# Reading a minibinder's interface with an Amycolatopsis DUF6881 protein

The surface this binder covers is a patch of strands and loops, rich in acidic side chains and dotted with aromatic ones. It belongs to a DUF6881 domain-containing protein from Amycolatopsis, and our 90-residue minibinder meets it with helices 2 and 3.

Target sequence: MPSYKKVIWHHDYPDQPVLLYSETGDDGYETRKVDLYRDGRQDYADESTSIGTTFLGQEPEPALEEIAADAAFTLFVIDADEFEAVWRSALRSHRPQMSSDEVHG

Starting binder: MKKEELIAILEFFYKILKIIIKILEKKGKDKFKKSIKRLKKKKEIIKEAIKKIKEDPEMTEEEEKNYEGFIEQIKRRMVGIIEYFGKEIQ

Structure prediction before any mutation:
């Protein structure tokens, strides 16, 4: 039911994401997003949480051909497994650091 | 781009978002609930950016470039917002 995509955003800004992963629901709105930055930062968003400047899109997502027609973007349709791996990686990147002794259980 | 130009552009975006939100609330608050909530959040982020720029007495070239990137990202979103909701508002 959800659809998944990866978009490469071609630009030279140091503090804007270069890879944009999104999960889109049946109503056309984003439900989860991960923005990857040049320095390795992985900011994410869902309906209840937004990290940094990463926010769910305000309008329903445009058609895939509209994205593909924009020379600033390179679009890939991906599957749920690829998105979920990136999502989990982003969540891990924002967990508090814990020593191995503190992580019992 | 200089501090005053950054502020002017961001204030323009802020005003446009405020207008769009007001129109959507009149046309169908329940129909556009997700969009209105998310637009209000974006509007607040822009407002905070304007505040930070105004309060920064010595903005560096790196900071200026970062705000230019922020503006480019917002500009692309604003185009999509206007195109989509322009059709729905008709």
């Amino acid at each position: 039911m959800p659809s998944y995509k990866k978009v490469i955003w071609h630009h030279d800004y140091p503090d804007q994401p270069v890879l944009l992963y999104s999960e889109t629901g049946d109503d056309g709105y984003e439900t989860r997003k991960v923005d990857l930055y040049r320095d390795g930062r992985q900011d994410y968003a869902d309906e209840s949480t937004s990290i940094g400047t990463t926010f769910l899109g305000q309008e329903p997502e445009p058609a895939l051909e509209e994205i593909a027609a924009d020379a600033a973007f390179t679009l890939f349709v991906i599957d749920a497994d690829e998105f979920e791996a990136v999502w989990r990686s982003a969540l891990r990147s924002h967990r508090p650091q814990m020593s191995s002794d503190e992580v019992h259980g | 781009m200089k501090k005053e130009e950054l502020i002017a552009i961001l204030e323009f975006f802020y005003k446009i978002l405020k207008i769009i939100i007001k129109i959507l609330e009149k046309k169908g608050k329940d129909k556009f609930k997700k969009s209105i909530k998310r637009l209000k959040k974006k509007k607040e982020i822009i407002k905070e950016a304007i505040k930070k720029i105004k309060e920064d007495p010595e903005m560096t070239e790196e900071e200026e470039k970062n705000y230019e990137g922020f503006i480019e990202q917002i500009k692309r979103r604003m185009v999509g917002i206007i195109e989509y909701f322009g059709k729905e508002i008709q």

Every structure and every change in binding here comes from computation, not measurement. Each round makes replacements in the parent sequence, meaning the best binder so far.

## Around the target's Y29 and Q58

Round 1. Binder L39, on helix 2, rests against target Q58. Say we change L to K at position 39: gain, loss, or no real change in predicted binding?

Result: A predicted gain, and K39 joins the parent sequence. The lysine hydrogen-bonds to the backbone of target Q58, which a leucine side chain cannot do. That probably outweighs the hydrogen bonds lost by binder S35.

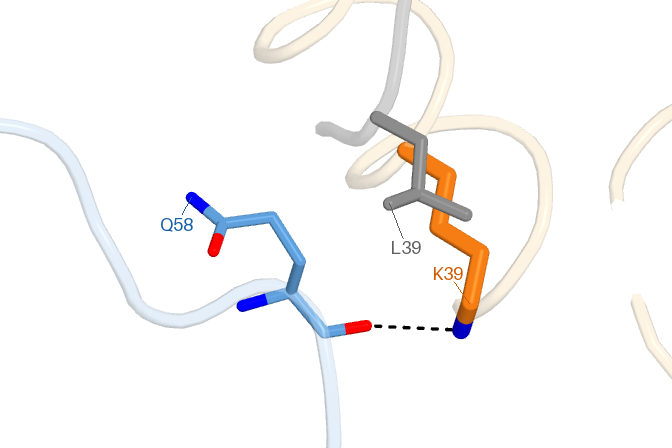
L to K at position 39 beside target Q58, with the old side chain gray, the new one orange and target residues blue. Only one of the repeated predictions is pictured each time, with dashes for its possible hydrogen bonds; only those that persist from model to model count as bonds in the text.

Round 2. Binder R38 forms a salt bridge with target E47, hydrogen-bonds to the E30 and G57 backbones, and touches Y29, L56 and Q58. Rank R to Q at position 38 against the parent sequence: which should bind more strongly?

Result: The parent is predicted to, by far. The variant cannot be placed reliably on the target. Glutamine presumably lacks the reach and charge to sustain arginine's network.

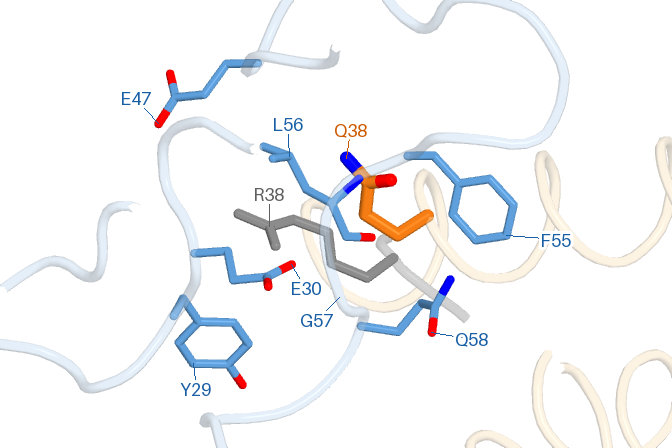
R to Q at position 38, with target E30, E47 and G57.

Round 3. Binder S35 only grazes target Y29 and Q58. In which direction does S to Q at position 35 shift predicted affinity?

Result: Sharply downward, with no dependable bound model. A larger side chain may not fit so close to the target's loops.

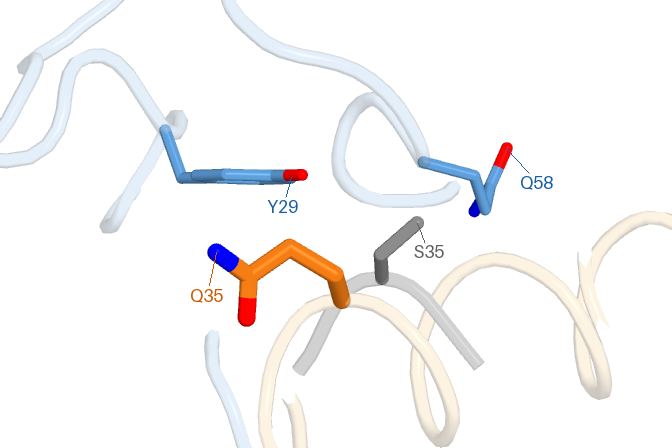
S to Q at position 35, with target Y29 and Q58.

Round 4. Binder E88, on helix 3, hardly reaches target Y29. Suppose we change E to K at position 88: gain, loss, or no real change?

Result: A large predicted loss. No trustworthy arrangement of the complex emerges, and the faint original contact does not explain why.

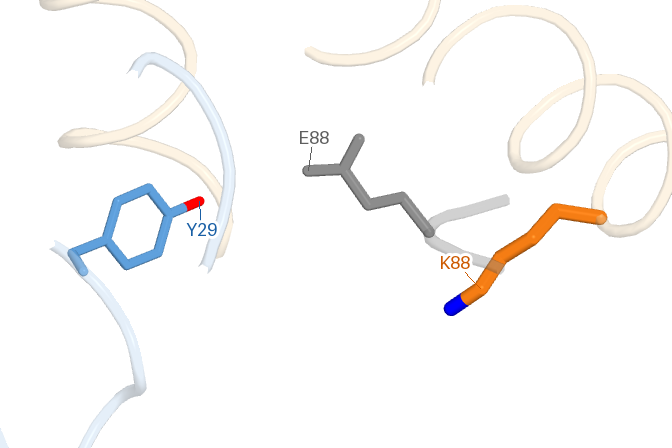
E to K at position 88 near target Y29, with the variant overlaid on the earlier design's pose.

Round 5. Binder K34 pairs with target D27 and lies against Y29, while binder G69 skims target Y13 and Q16. Which should bind more strongly, the parent sequence or a variant with K to T at position 34 and G to K at position 69?

Result: The prediction favors the parent, and the variant's placement is uncertain. Removing a salt bridge or crowding the glycine site could be responsible, but we cannot separate the two.

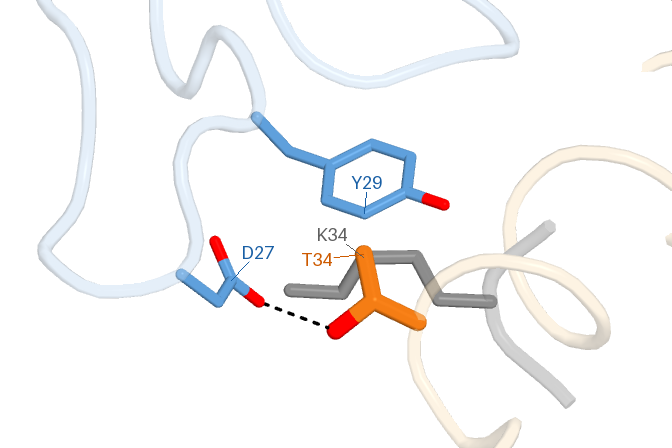
K to T at position 34, with target D27 and Y29.

Round 6. Return to binder R38, which links target E47 with the E30 and G57 backbones. Which way does R to M at position 38 move affinity?

Result: Predicted affinity drops steeply, and no reliable pose is found. Methionine is long but offers neither charge nor hydrogen-bond donors. Taken with glutamine, it suggests that arginine's guanidinium group is what matters.

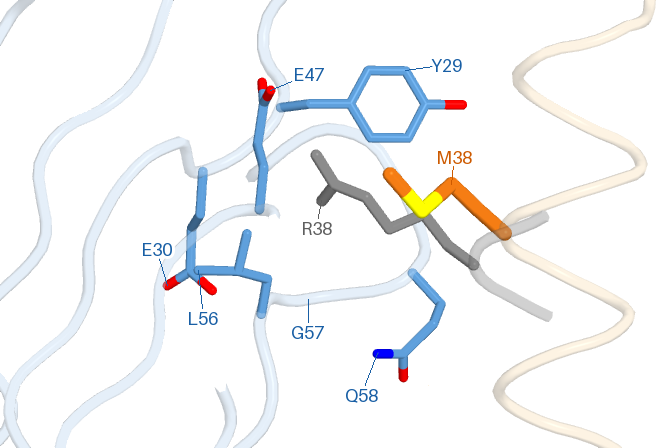
R to M at position 38, with target E30, E47 and G57.

## Over the target's F55 and its loop

Round 7. Binder K42, on helix 2, leans on target Q58. Say we change K to W at position 42: gain, loss, or no real change?

Result: A predicted loss. Tryptophan touches target F55 and Q58 and hydrogen-bonds to the L56 backbone, while binder R77 loses its salt bridge to target E59. The contacts alone do not explain this, though the rigid ring may fit awkwardly.

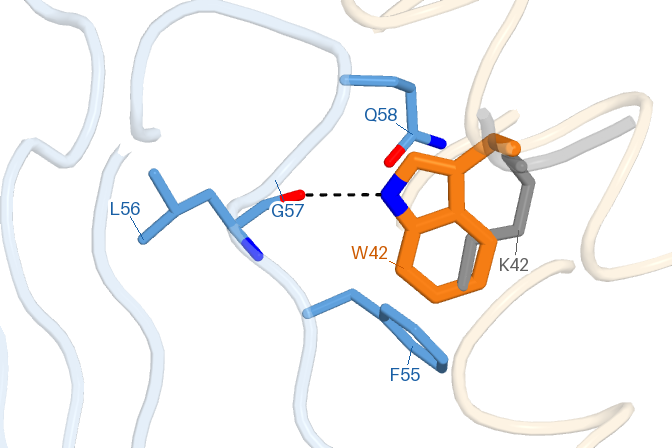
K to W at position 42, with target F55, L56 and Q58.

Round 8. Binder K42 therefore still sits against target Q58. Rank K to M at position 42 against the parent sequence: which should bind more strongly?

Result: The variant, by a wide predicted margin, so M42 is carried forward. Methionine contacts target F55 and Q58, and binder F70 now meets target T53, although binder R77 loses its salt bridges. A flexible, nonpolar chain probably settles against the phenylalanine better than charged lysine or bulky tryptophan.

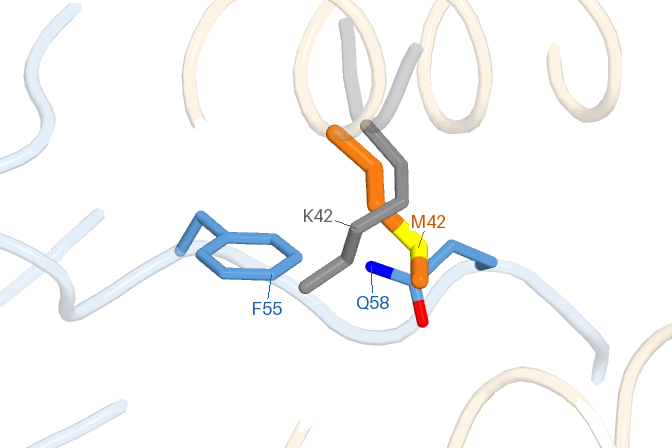
K to M at position 42, with target F55 and Q58.

Round 9. Binder R77, on helix 3, now lies against target F55 and Q58, hydrogen-bonding to the former's backbone and to the latter, with the target's positive K33 nearby. In which direction does R to E at position 77 shift affinity?

Result: Far downward, by prediction. Glutamate keeps the packing but loses those hydrogen bonds, and it sits near target E59, which probably repels it.

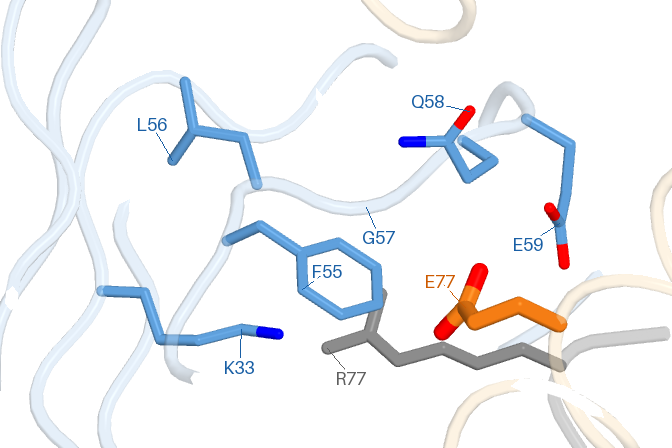
R to E at position 77, with target K33, F55, Q58 and E59.

Round 10. Take the same arginine, against target F55 and Q58. If we change R to W at position 77, do we expect gain, loss, or no real change?

Result: A large predicted loss. Tryptophan retains only the contact with target F55, and binder E72 and Q73 lose touch with target Y13 and W9, respectively. Its bulk may unsettle helix 3.

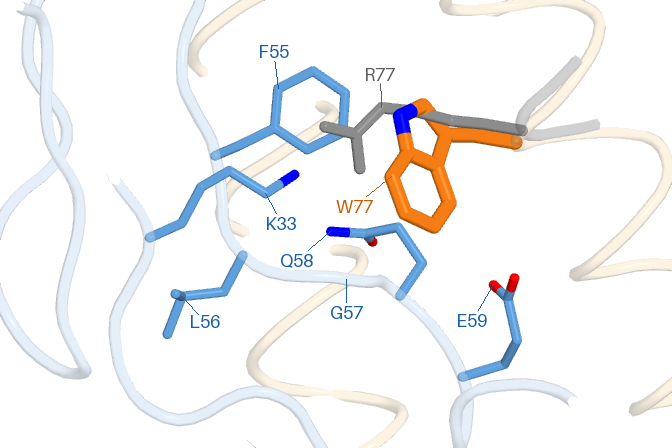
R to W at position 77, with target F55 and Q58.

Round 11. Again we start from binder R77 on target F55 and Q58. Which should bind more strongly, the parent sequence or N in place of R at position 77?

Result: The parent is predicted to be stronger. Asparagine touches both residues without the hydrogen bonds. Its penalty is milder than those of glutamate and tryptophan, perhaps because it brings neither negative charge nor bulk.

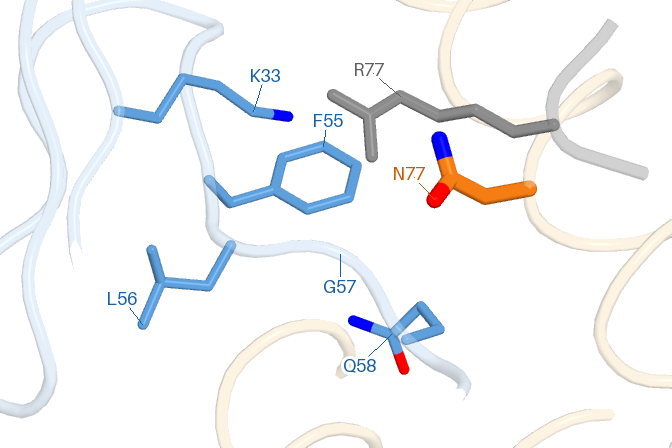
R to N at position 77, with target K33, F55 and Q58.

Round 12. Binder R38 holds its network around target E47, and binder I81 touches target Q58. Which way does affinity move with R to A at position 38 plus I to S at position 81?

Result: Predicted affinity falls a long way. Serine hydrogen-bonds to target Q58 and E59, but alanine keeps only a contact with Q58. Earlier rounds make the missing arginine a likely cause, though serine's share is unknown.

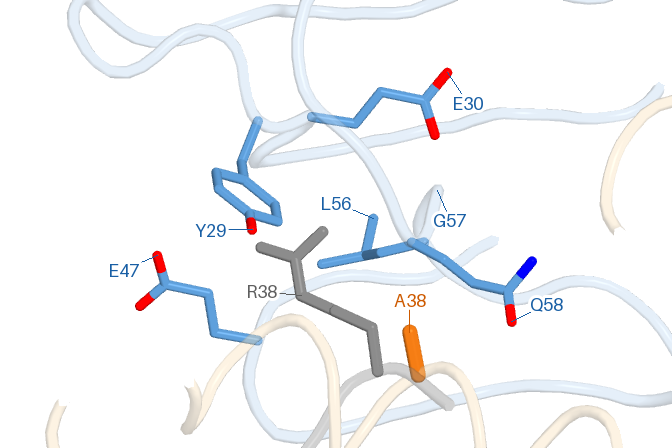
R to A at position 38, with target E30, E47, G57 and Q58.

## The strands near the target's W9

Round 13. Binder R76 forms a salt bridge with target D70, and binder I81 still rests on target Q58. Say we change R to V at position 76 and I to R at position 81: gain, loss, or no real change?

Result: A large predicted loss. Valine trades target D70 for a contact with W9, while the new arginine touches target E59 and pairs with E61. These contacts apparently fail to compensate, and neither replacement can be blamed alone.

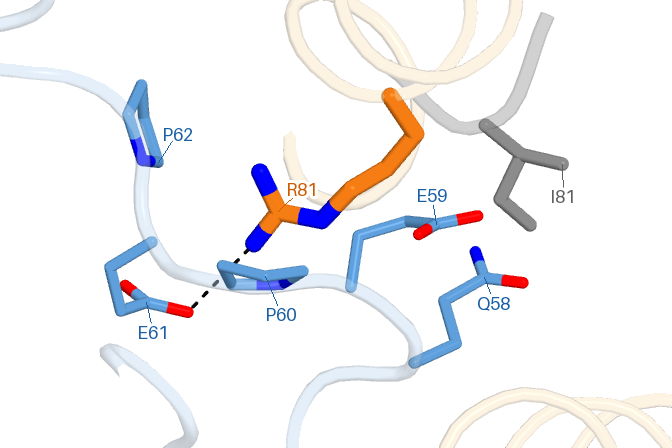
I to R at position 81, with target Q58, E59 and E61.

Round 14. Binder Q73, on helix 3, touches target W9 and hydrogen-bonds to Q16. Rank Q to R at position 73 against the parent sequence: which should bind more strongly?

Result: The variant is predicted to, and R73 is kept. Arginine preserves those contacts, reaches target P17, forms a salt bridge with D35, and hydrogen-bonds to the side chain and backbone of T53. Its length and charge likely explain the gain. Binder R77 meanwhile loses its hydrogen bonds, so they may not be its whole value.

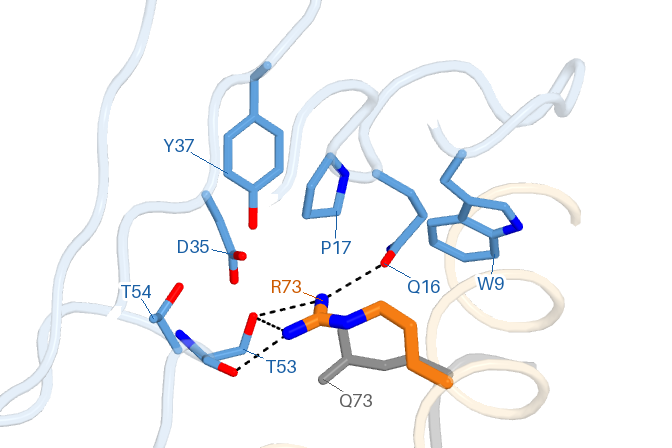
Q to R at position 73, with target W9, Q16, P17, D35 and T53.

## Beside the target's E59

Round 15. Binder Y84 lies over target E59 and P60. In which direction does Y to N at position 84 shift affinity?

Result: Neither; predicted affinity is about the same, and the parent sequence keeps Y84. Asparagine gives up target P60 but hydrogen-bonds to E59, plausibly an even trade.

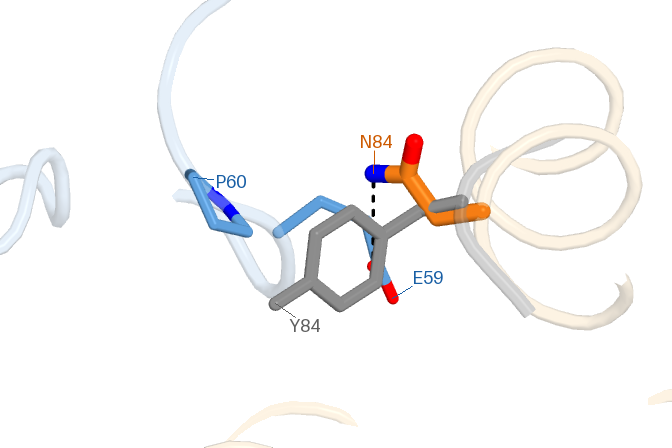
Y to N at position 84, with target E59 and P60.

Round 16. Binder Y84 still covers target E59 and P60, while binder E88 has no consistent partner. Suppose we combine Y to N at position 84 with E to K at position 88: gain, loss, or no real change?

Result: A predicted gain, and both replacements are kept. Asparagine rests against target E59, and lysine forms a salt bridge with it. Since N84 alone changes little, K88 appears to supply the gain here, despite its cost in round 4. The smaller neighbor may give it access, or the intervening replacements may matter.

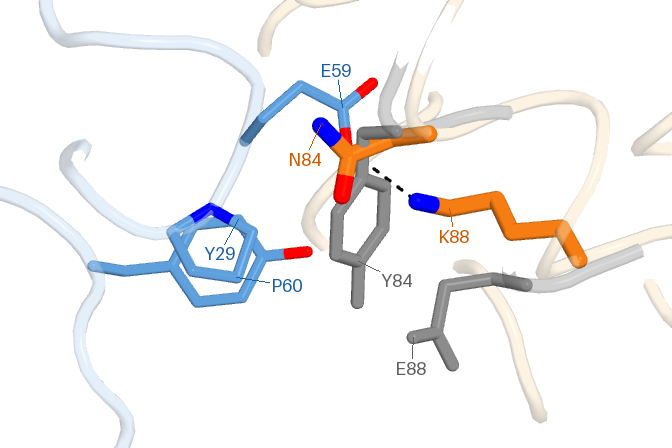
Y to N at position 84 and E to K at position 88, with target Y29, E59 and P60.

## The target's loop from D12 to Q16

Round 17. Binder K65, on helix 3, lies along target Y13 and P14. Rank K to E at position 65 against the parent sequence: which should bind more strongly?

Result: The parent, according to the prediction. Glutamate keeps only target P14, which binder E62 and N66 no longer touch. A shorter, negative side chain may be a poor match for this aspartate-bearing loop.

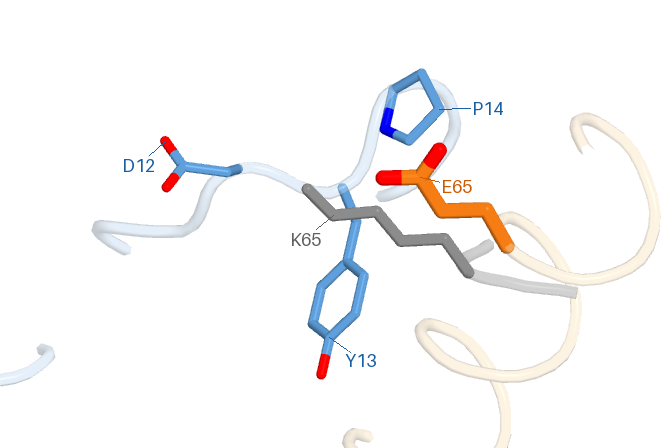
K to E at position 65, with target D12, Y13 and P14.

Round 18. Binder N66 nestles against target P14, D15 and Q16, hydrogen-bonding to Q16 and the D15 backbone. Which way does N to L at position 66 move affinity?

Result: Predicted affinity drops sharply, so N66 stays. Leucine merely touches target D15. It is similar in size to asparagine, which points to the lost hydrogen bonds as the likely cause.

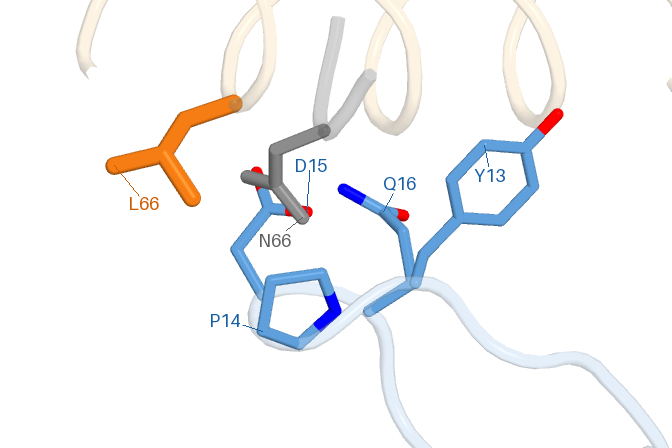
N to L at position 66, with target P14, D15 and Q16.

## The whole interface

The best design is that of round 16, carrying K39, M42, R73, N84 and K88. It is predicted to bind far better than the starting binder, and its interface is modelled with confidence.

Final binder: MKKEELIAILEFFYKILKIIIKILEKKGKDKFKKSIKRKKKMKEIIKEAIKKIKEDPEMTEEEEKNYEGFIERIKRRMVGIIENFGKKIQ

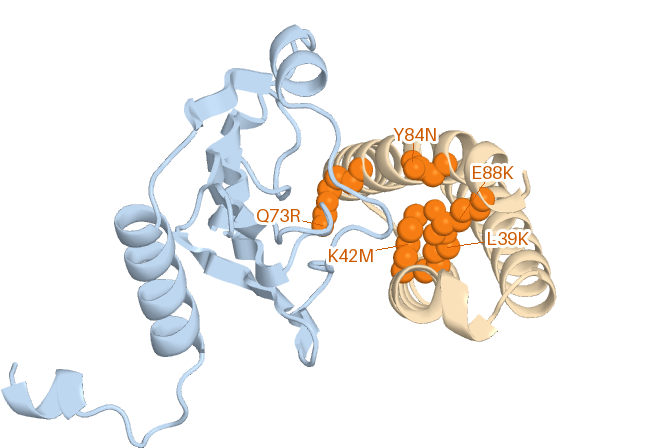
The final complex, with the target pale blue, the binder pale orange and side chains that differ from the start as orange spheres.

What does this target want from a binder? On helix 2, the predictions favor arginine at position 38 to engage target E47 and nearby backbone, lysine at 39 for the backbone of target Q58, and flexible, nonpolar methionine at 42 against target F55. Small serine is preferred to glutamine at 35.

On helix 3, they favor lysine at 65 and hydrogen-bonding asparagine at 66 along the target's P14 loop, arginine at 73 to reach target D35 and T53, and arginine at 77 beside target F55. Lysine at 88 can pair with target E59, but it is favored only in the design that also carries M42, R73 and N84.

The predictions argue against acidic residues at binder positions 65 and 77, tryptophan at 42 and 77, and nonpolar substitutes for the polar anchors at 38 and 66. Overall, they reward positive charge on the binder where it can reach a specific partner on this acidic surface.